A binder for this site on the heme-binding protein from Enterobacterales faces a mixed chemical problem. The surface combines nonpolar proline, leucine and methionine side chains with exposed loop backbone and charges of both signs. Covering it displaces water, and any polar group buried along the way needs a new partner.

The target sequence is: MKRIISCAILFSSMLSFTSTASGILTEKNLSLELADKLAQSAIQACSANNYNVAVTVVDRAGIPLVIKRMDNAGPHTVEASQMKAFTALTTKNPTENVMKNAQANAGAANLRDIPGFLLLAGGVPVKSGEEVVGAIGVGGAPGGHLDQQCALTALEKVLTK

The starting design is a helical minibinder of 70 residues: SVSRADLEAMREFYREAMPEEAAEFDEALDRVIDDGSQEALARLAQYFGGEEEADLEEYLRFFKRFEARR

Structure prediction before any mutation:
Amino acid sequence: MKRIISCAILFSSMLSFTSTASGILTEKNLSLELADKLAQSAIQACSANNYNVAVTVVDRAGIPLVIKRMDNAGPHTVEASQMKAFTALTTKNPTENVMKNAQANAGAANLRDIPGFLLLAGGVPVKSGEEVVGAIGVGGAPGGHLDQQCALTALEKVLTK
Amino acid sequence: SVSRADLEAMREFYREAMPEEAAEFDEALDRVIDDGSQEALARLAQYFGGEEEADLEEYLRFFKRFEARR
Repeated sequence: MKRIISCAILFSSMLSFTSTASGILTEKNLSLELADKLAQSAIQACSANNYNVAVTVVDRAGIPLVIKRMDNAGPHTVEASQMKAFTALTTKNPTENVMKNAQANAGAANLRDIPGFLLLAGGVPVKSGEEVVGAIGVGGAPGGHLDQQCALTALEKVLTK
Repeated sequence: SVSRADLEAMREFYREAMPEEAAEFDEALDRVIDDGSQEALARLAQYFGGEEEADLEEYLRFFKRFEARR
């Protein structure tokens, strides 16, 4: 009877992807390059329908990365696009959905009174997977759903490549 | 509530921004001025991304703050 001692080399060392215990967060954020592409694409989508709009893209912190105003967009559209982008970022929802929730729920109705909020359609979160990394707001189309469609068209075109 | 002066100020900006829709916008705005019905208010609100009077009032509050800073 020959006992062959097989040396089983257990490589169990591949299991250690360790925790980040530094107290410093790592978060995804929208780049200027991507924000510029999104803003330009939204302008092109609106311009194809002869809508004169302003577009704001904010980063994860709600800070504007890009503001673009078409030559004939009304001056109020710049601030409206910023407020829609900020609202979408902060709530992590399309501003149309925030508006409908405020209409349907008395507990949400006062969201429209928060400084910098505008509960009107045309703002959309920018996501990487489930993470909101920024937002885009559009103002100046002849309906907020049309503003929103310009933004959604831009997101589809730029983010799905 | 909805001020006529604020509506007339909005009319000018909207005509310049949306010349193809100017006639329809003017009609929607005039209907609010003339009768102020919930239907007229809702129709006008749609131009700003709203659906009802409260949304139009939100936009007009924003517009009024914007005009005050000019």

Structures and outcomes alike are computed rather than measured, with each effect drawn from a comparison of predicted interfaces. Every round makes its substitutions in the binder, working from the best design so far.

Round 1 pairs A54I with Y59M in helix 4, and predicted binding is greatly reduced. In the starting design, binder A54 only grazes target R112, while binder Y59 hydrogen-bonds to target H76 and rests against target L120. Methionine has neither the ring nor the hydroxyl, which may matter, but the variant cannot be placed reliably and the two effects cannot be separated.

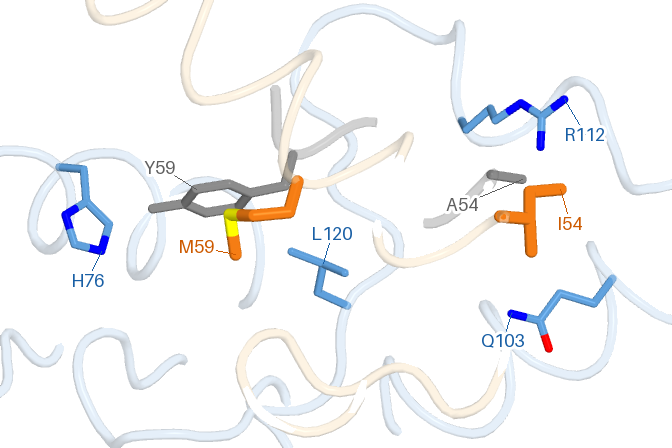
Y59M and A54I near target H76, Q103, R112 and L120, with old side chains gray, new ones orange and target residues blue. In every panel, a dashed line is a polar contact in that particular model; the text goes by what most predictions agree on, which may be fewer bonds.

Round 2 combines E20I, E21D and F48T, giving a far poorer predicted binder. Of the original residues, only binder E21 makes a substantial contact, against target P142. Aspartate shortens its reach, and threonine at 48 removes an aromatic ring that may support helix 3. Without a dependable modelled complex, both explanations are guesses.

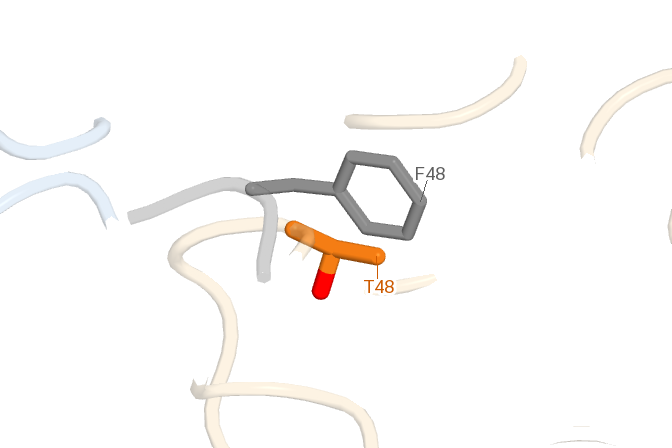
F48T, with the variant laid onto the earlier design's pose and no target residue close enough to draw.

Round 3 tries M18W alone, which is expected to hurt. The binder's loop methionine lies against target P142. Tryptophan extends that contact to target G140 and A141 and hydrogen-bonds to the G140 backbone. Elsewhere, however, binder F13, Y47 and E58 lose their packing against target P75, P142 and R112, respectively. The bulky ring seems to gain local contacts at the expense of the wider fit.

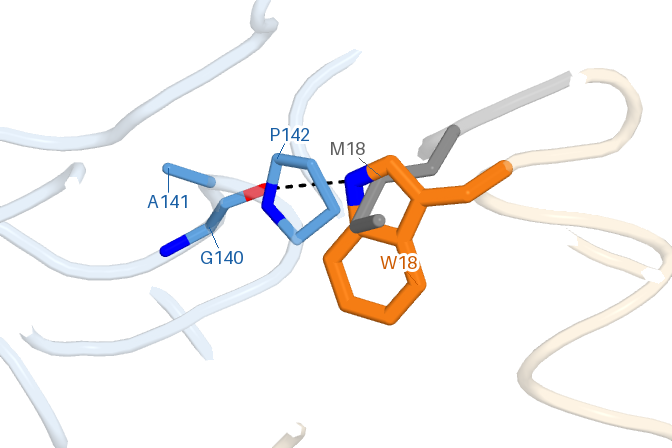
M18W beside target G140, A141 and P142.

Round 4 brings E16R, E51Q and E58D, and the design is much less likely to bind, by the model. Binder E51 normally forms a salt bridge with target K100, while binder E58 pairs with target R112 and hydrogen-bonds to the backbone of target L119. Neutralizing one acid and shortening the other could disturb both patches, though no reliable complex emerges to confirm it.

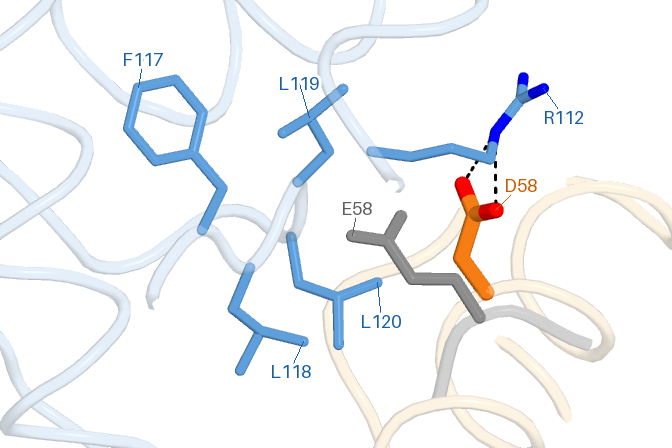
E58D with target R112 and the loop from F117 to L120.

Round 5 makes A17E in helix 1, and predicted binding is improved. Alanine offers a backbone hydrogen bond to target N52, whereas glutamate lies against target P75. The neighboring binder M18 shifts from target P142 to G74 and H76, and binder E21 also leaves P142. No new salt bridge appears, so the benefit probably comes from the longer side chain reaching the proline. A17E is carried forward.

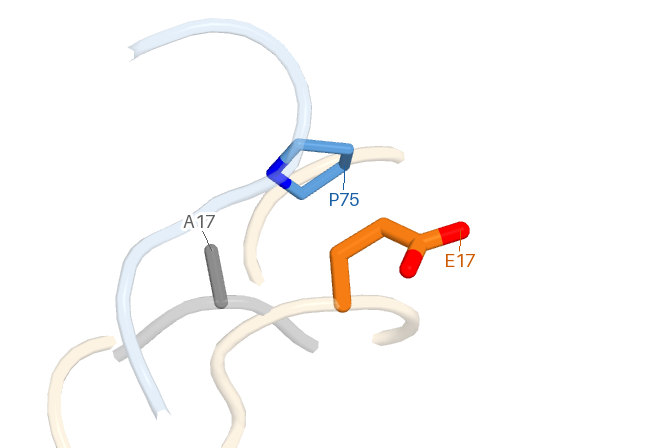
A17E beside target P75, with the old binder laid onto the new pose.

Round 6 tests F13I with R69H, a pair predicted to impair binding severely. Binder F13 covers target P75 and H76, and binder R69 forms a salt bridge with target E79. The variant has no trustworthy placement, but isoleucine lacks a flat face to set against those rings, and histidine is shorter than arginine and mostly neutral.

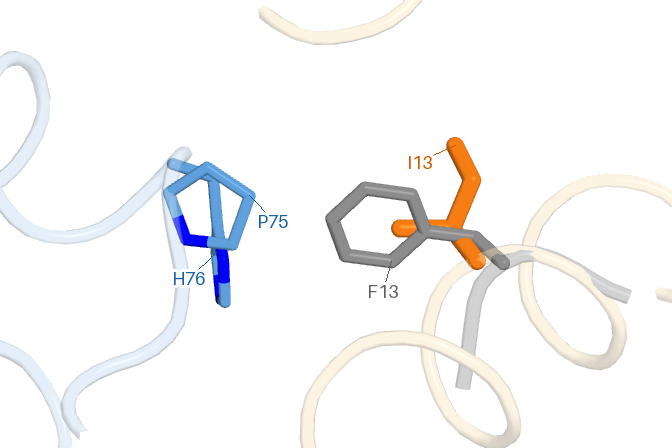
F13I near target P75 and H76, with the variant laid onto the earlier design's pose.

In round 7, E17G makes a much poorer predicted binder. Glycine gives up the contact with target P75, and binder M18 moves from target G74 and H76 toward G140 and A141. Glycine also tends to destabilize helices, which may compound the loss.

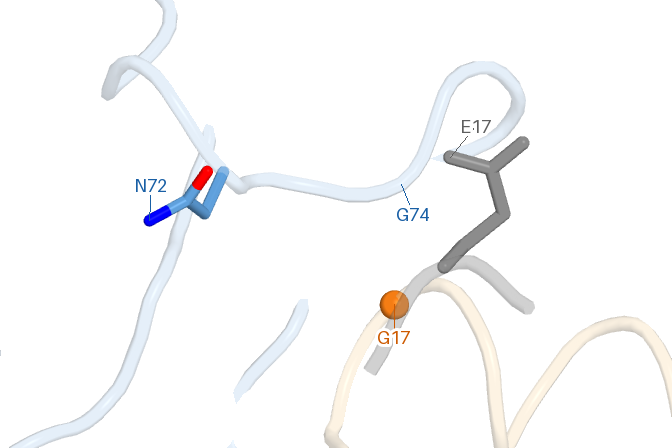
E17G near target N72 and G74, with the old binder laid onto the new pose.

Round 8 couples E17A with A54S, and predicted binding falls sharply. Alanine does not reach target P75, binder M18 returns to target P142, and serine at 54 finds no lasting partner. This agrees with the earlier comparisons at position 17, although the serine may carry a cost of its own.

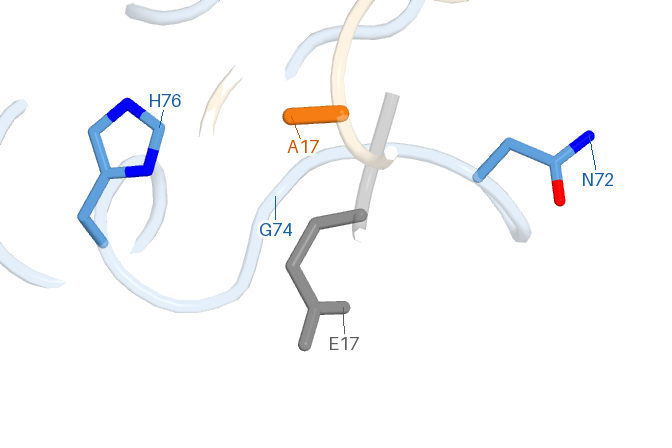
E17A near target N72, G74 and H76, with the old binder laid onto the new pose.

Round 9 introduces E52Q and F66L, which together are expected to hurt badly. Beforehand, binder E52 touches target Q103, and binder F66 joins F13 around target P75 and H76. Leucine is nonpolar but may be unable to fill the ring's place. The variant's position on the target is too uncertain to check this.

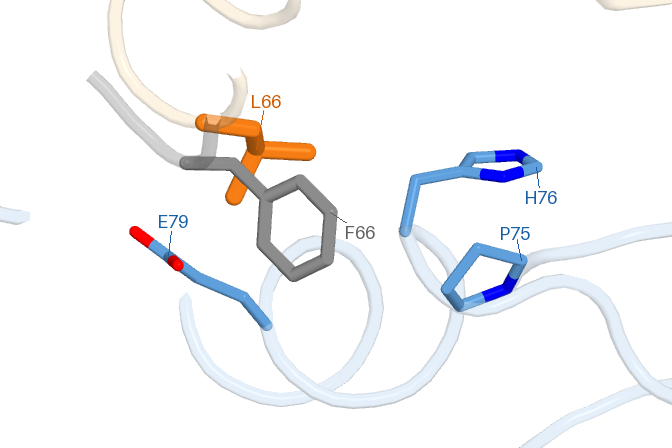
F66L with target P75, H76 and E79.

Round 10 joins E51Q to Y59L, leaving the design far less likely to bind, by the model. These remove the charge that pairs with target K100 and the hydroxyl that bonds to target H76, and no convincing complex results. As in round 1, position 59 loses its ring, but again a second substitution clouds the cause.

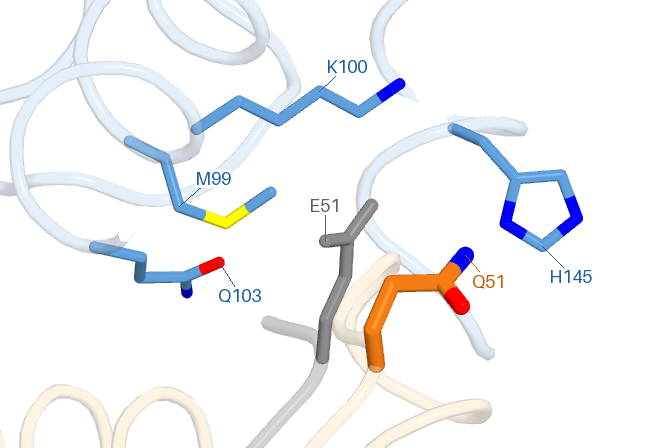
E51Q among target M99, K100, Q103 and H145.

Round 11 makes Y47W and E52K, and the result is a better predicted binder. Tryptophan keeps the tyrosine's contact with target P142, and its backbone now hydrogen-bonds to the backbone of target G143 and G144. Lysine at 52 touches target Q103 much as glutamate does. The new bonds suggest that helix 3 sits better against this glycine-rich loop, though neither substitution is tested alone. Both join A17E in the best design so far.

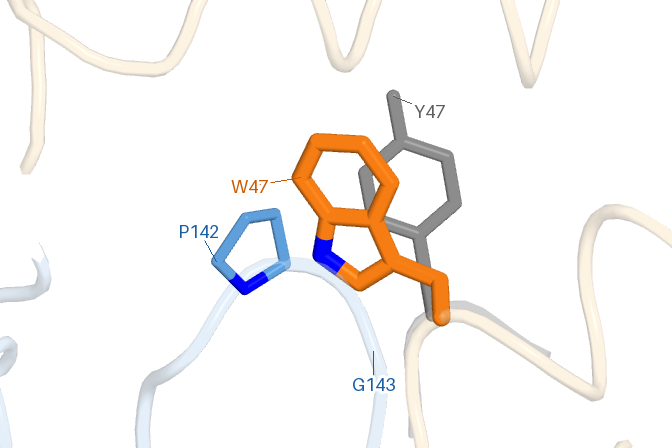
Y47W beside target P142 and G143.

Round 12 tries E20S with E51Q, and predicted binding is reduced. Binder position 20 is peripheral before and after. Glutamine at 51 still lies against target M99 and K100 but loses the salt bridge, and binder E58 loses packing against target R112 and L118. The attraction to K100 may be worth more than relief from the nearby negative charge of target E96.

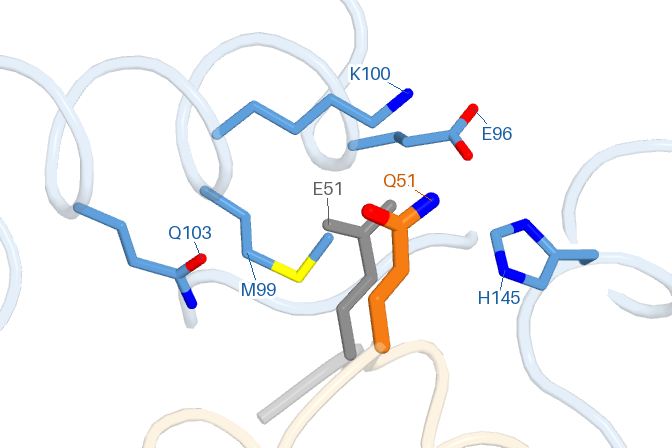
E51Q with target E96, M99, K100, Q103 and H145.

Round 13 combines Q46T, F48L and E58M, which are predicted to impair binding greatly. Binder position 46 loses a backbone hydrogen bond to target G144, while position 48 remains marginal. Methionine at 58 still packs beside target R112 but can form neither the salt bridge nor the bond to the target L119 backbone. Nonpolar contact alone seems a poor exchange for these polar links.

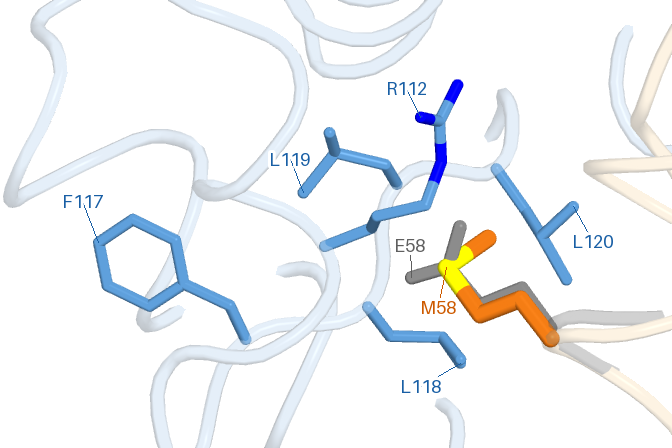
E58M beside target R112, F117, L118, L119 and L120.

Round 14 isolates F13M, and the design is much less likely to bind, by the model. Methionine keeps the contact with target H76 but loses P75, and binder E58 slips off target L118. Aromatic faces pack well against proline rings, so a flexible chain plausibly leaves this patch poorly covered.

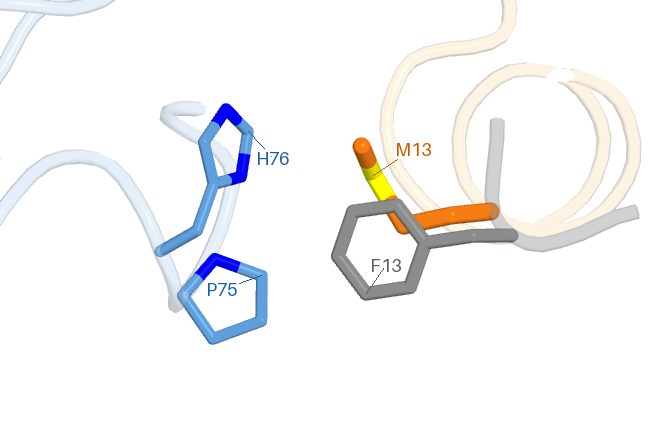
F13M next to target P75 and H76.

With E21G in round 15, predicted binding drops steeply. In the best design so far, binder E21 hydrogen-bonds to target N52, whereas glycine makes no persistent contact. Losing that bond and loosening helix 2 could both contribute.

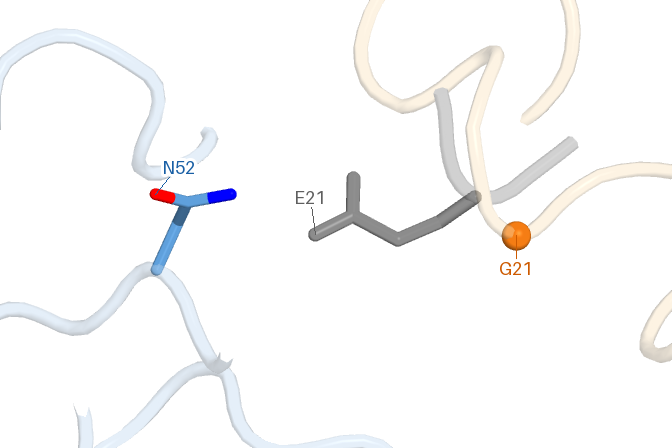
E21G near target N52.

Round 16 changes the binder's C-terminal end with F66N and R70M, yielding a far poorer predicted binder. Binder R70 only brushes target P75, so suspicion falls on replacing the ring that covers target P75 and H76 with a small polar amide. That fits round 9, although here too the variant cannot be positioned with confidence.

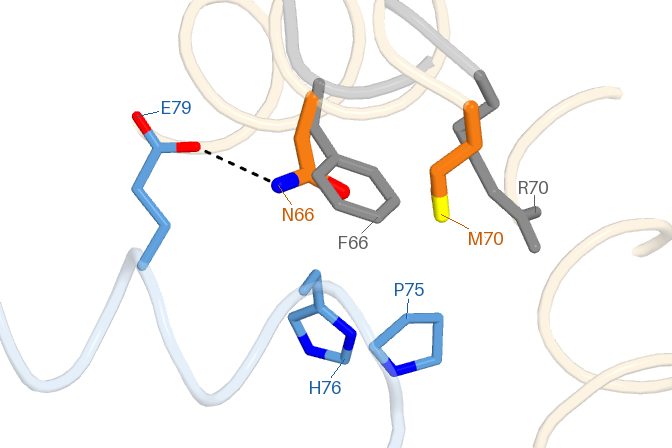
F66N and R70M with target P75, H76 and E79.

Round 17 combines F13M, E17Y and E58Q, and predicted binding is essentially unchanged. Methionine at 13 again loses target P75, but tyrosine at 17 spreads across target A73, G74 and P75. Glutamine at 58 gives up the salt bridge to target R112 while keeping its packing and its bond to the target L119 backbone. Since F13M alone is so costly, one or both companions apparently compensate. The set is not carried forward.

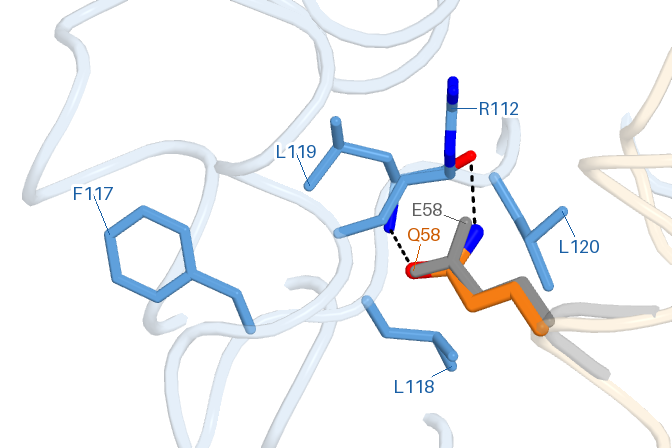
E58Q with target R112 and the loop from F117 to L120.

Round 18 makes K52S, E58Q and Y59W, and the design is more likely to bind, by the model. Serine at 52 hydrogen-bonds to target Q103, while binder D55 gives up its own bond to Q103 and settles against target L120. Glutamine at 58 again holds the target L119 backbone. Tryptophan at 59 trades the hydrogen bond to target H76 for packing against it, and still covers target L120. Broader aromatic contact may help, but the credit belongs to the set, and all three are kept.

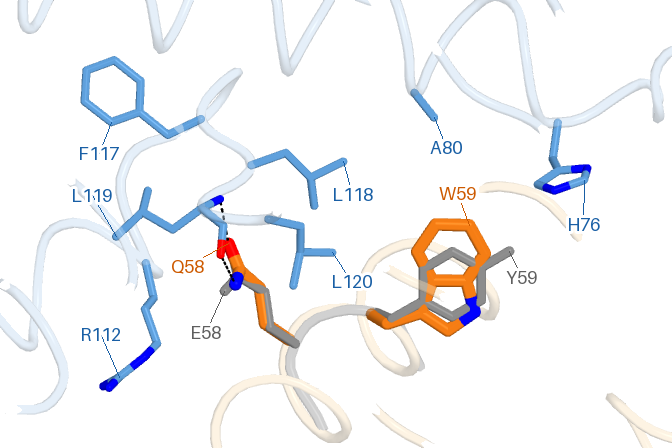
E58Q and Y59W among target H76, A80, R112 and F117 to L120.

Round 19 tries F13E, G50S and D55K, which are expected to hurt severely. Glutamate puts a charge where a ring covers target P75 and H76, and serine restricts a flexible loop position. Lysine replaces an aspartate lying against target M99 and L120, and might be repelled by nearby target R112. No reliable complex is available to distinguish these possibilities.

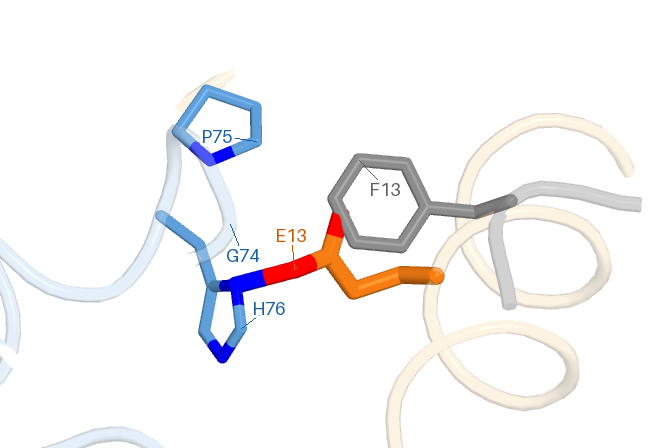
F13E near target G74, P75 and H76.

The best design overall comes from round 18. It carries A17E, Y47W, E52S, E58Q and Y59W, and is a far better predicted binder than the start, with a confidently modelled interface.

Its sequence is: SVSRADLEAMREFYREEMPEEAAEFDEALDRVIDDGSQEALARLAQWFGGESEADLEQWLRFFKRFEARR

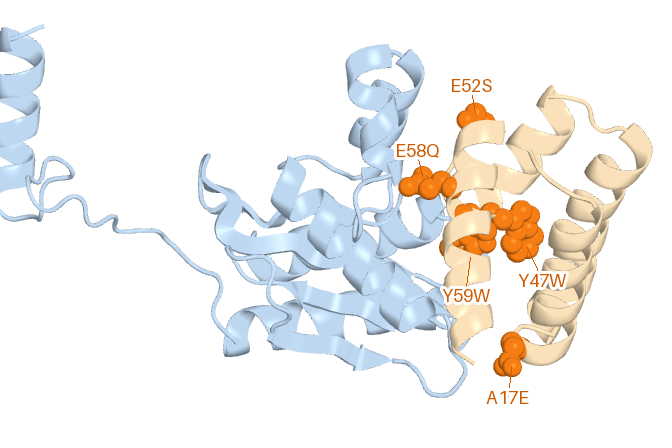
The whole final complex, with the target pale blue, the binder pale orange and side chains that differ from the start as orange spheres.

The predictions favor a binder that surrounds target P75 and H76 with aromatic rings. Binder F13 and F66 cover both residues, and W59 spans target H76 and L120. Binder F62, which is never varied, extends the patch to target A80 and M83. Position 17 does best with a side chain long enough to reach target P75, as glutamate and tyrosine both do.

Around this center, the predictions favor hydrogen bonds to exposed target backbone. Binder Q46, W47 and G49 use their own backbone to meet target G143, G144 and A121, while the tryptophan ring covers target P142. Position 58 appears to need a side chain that can bond to the target L119 backbone, with the charge dispensable in the combinations tried. At the rim, the favored design retains binder E21 and pairs binder E51, S52, R61 and R69 with target K100, Q103, D113 and E79, respectively.

The changes to avoid, by these predictions, are glycine at helical positions 17 and 21, tryptophan at 18, and uncompensated loss of the ring at 13. Nonaromatic residues at 59 or 66 and a neutral glutamine at 51 also look unfavorable, although that evidence comes only from combined substitutions.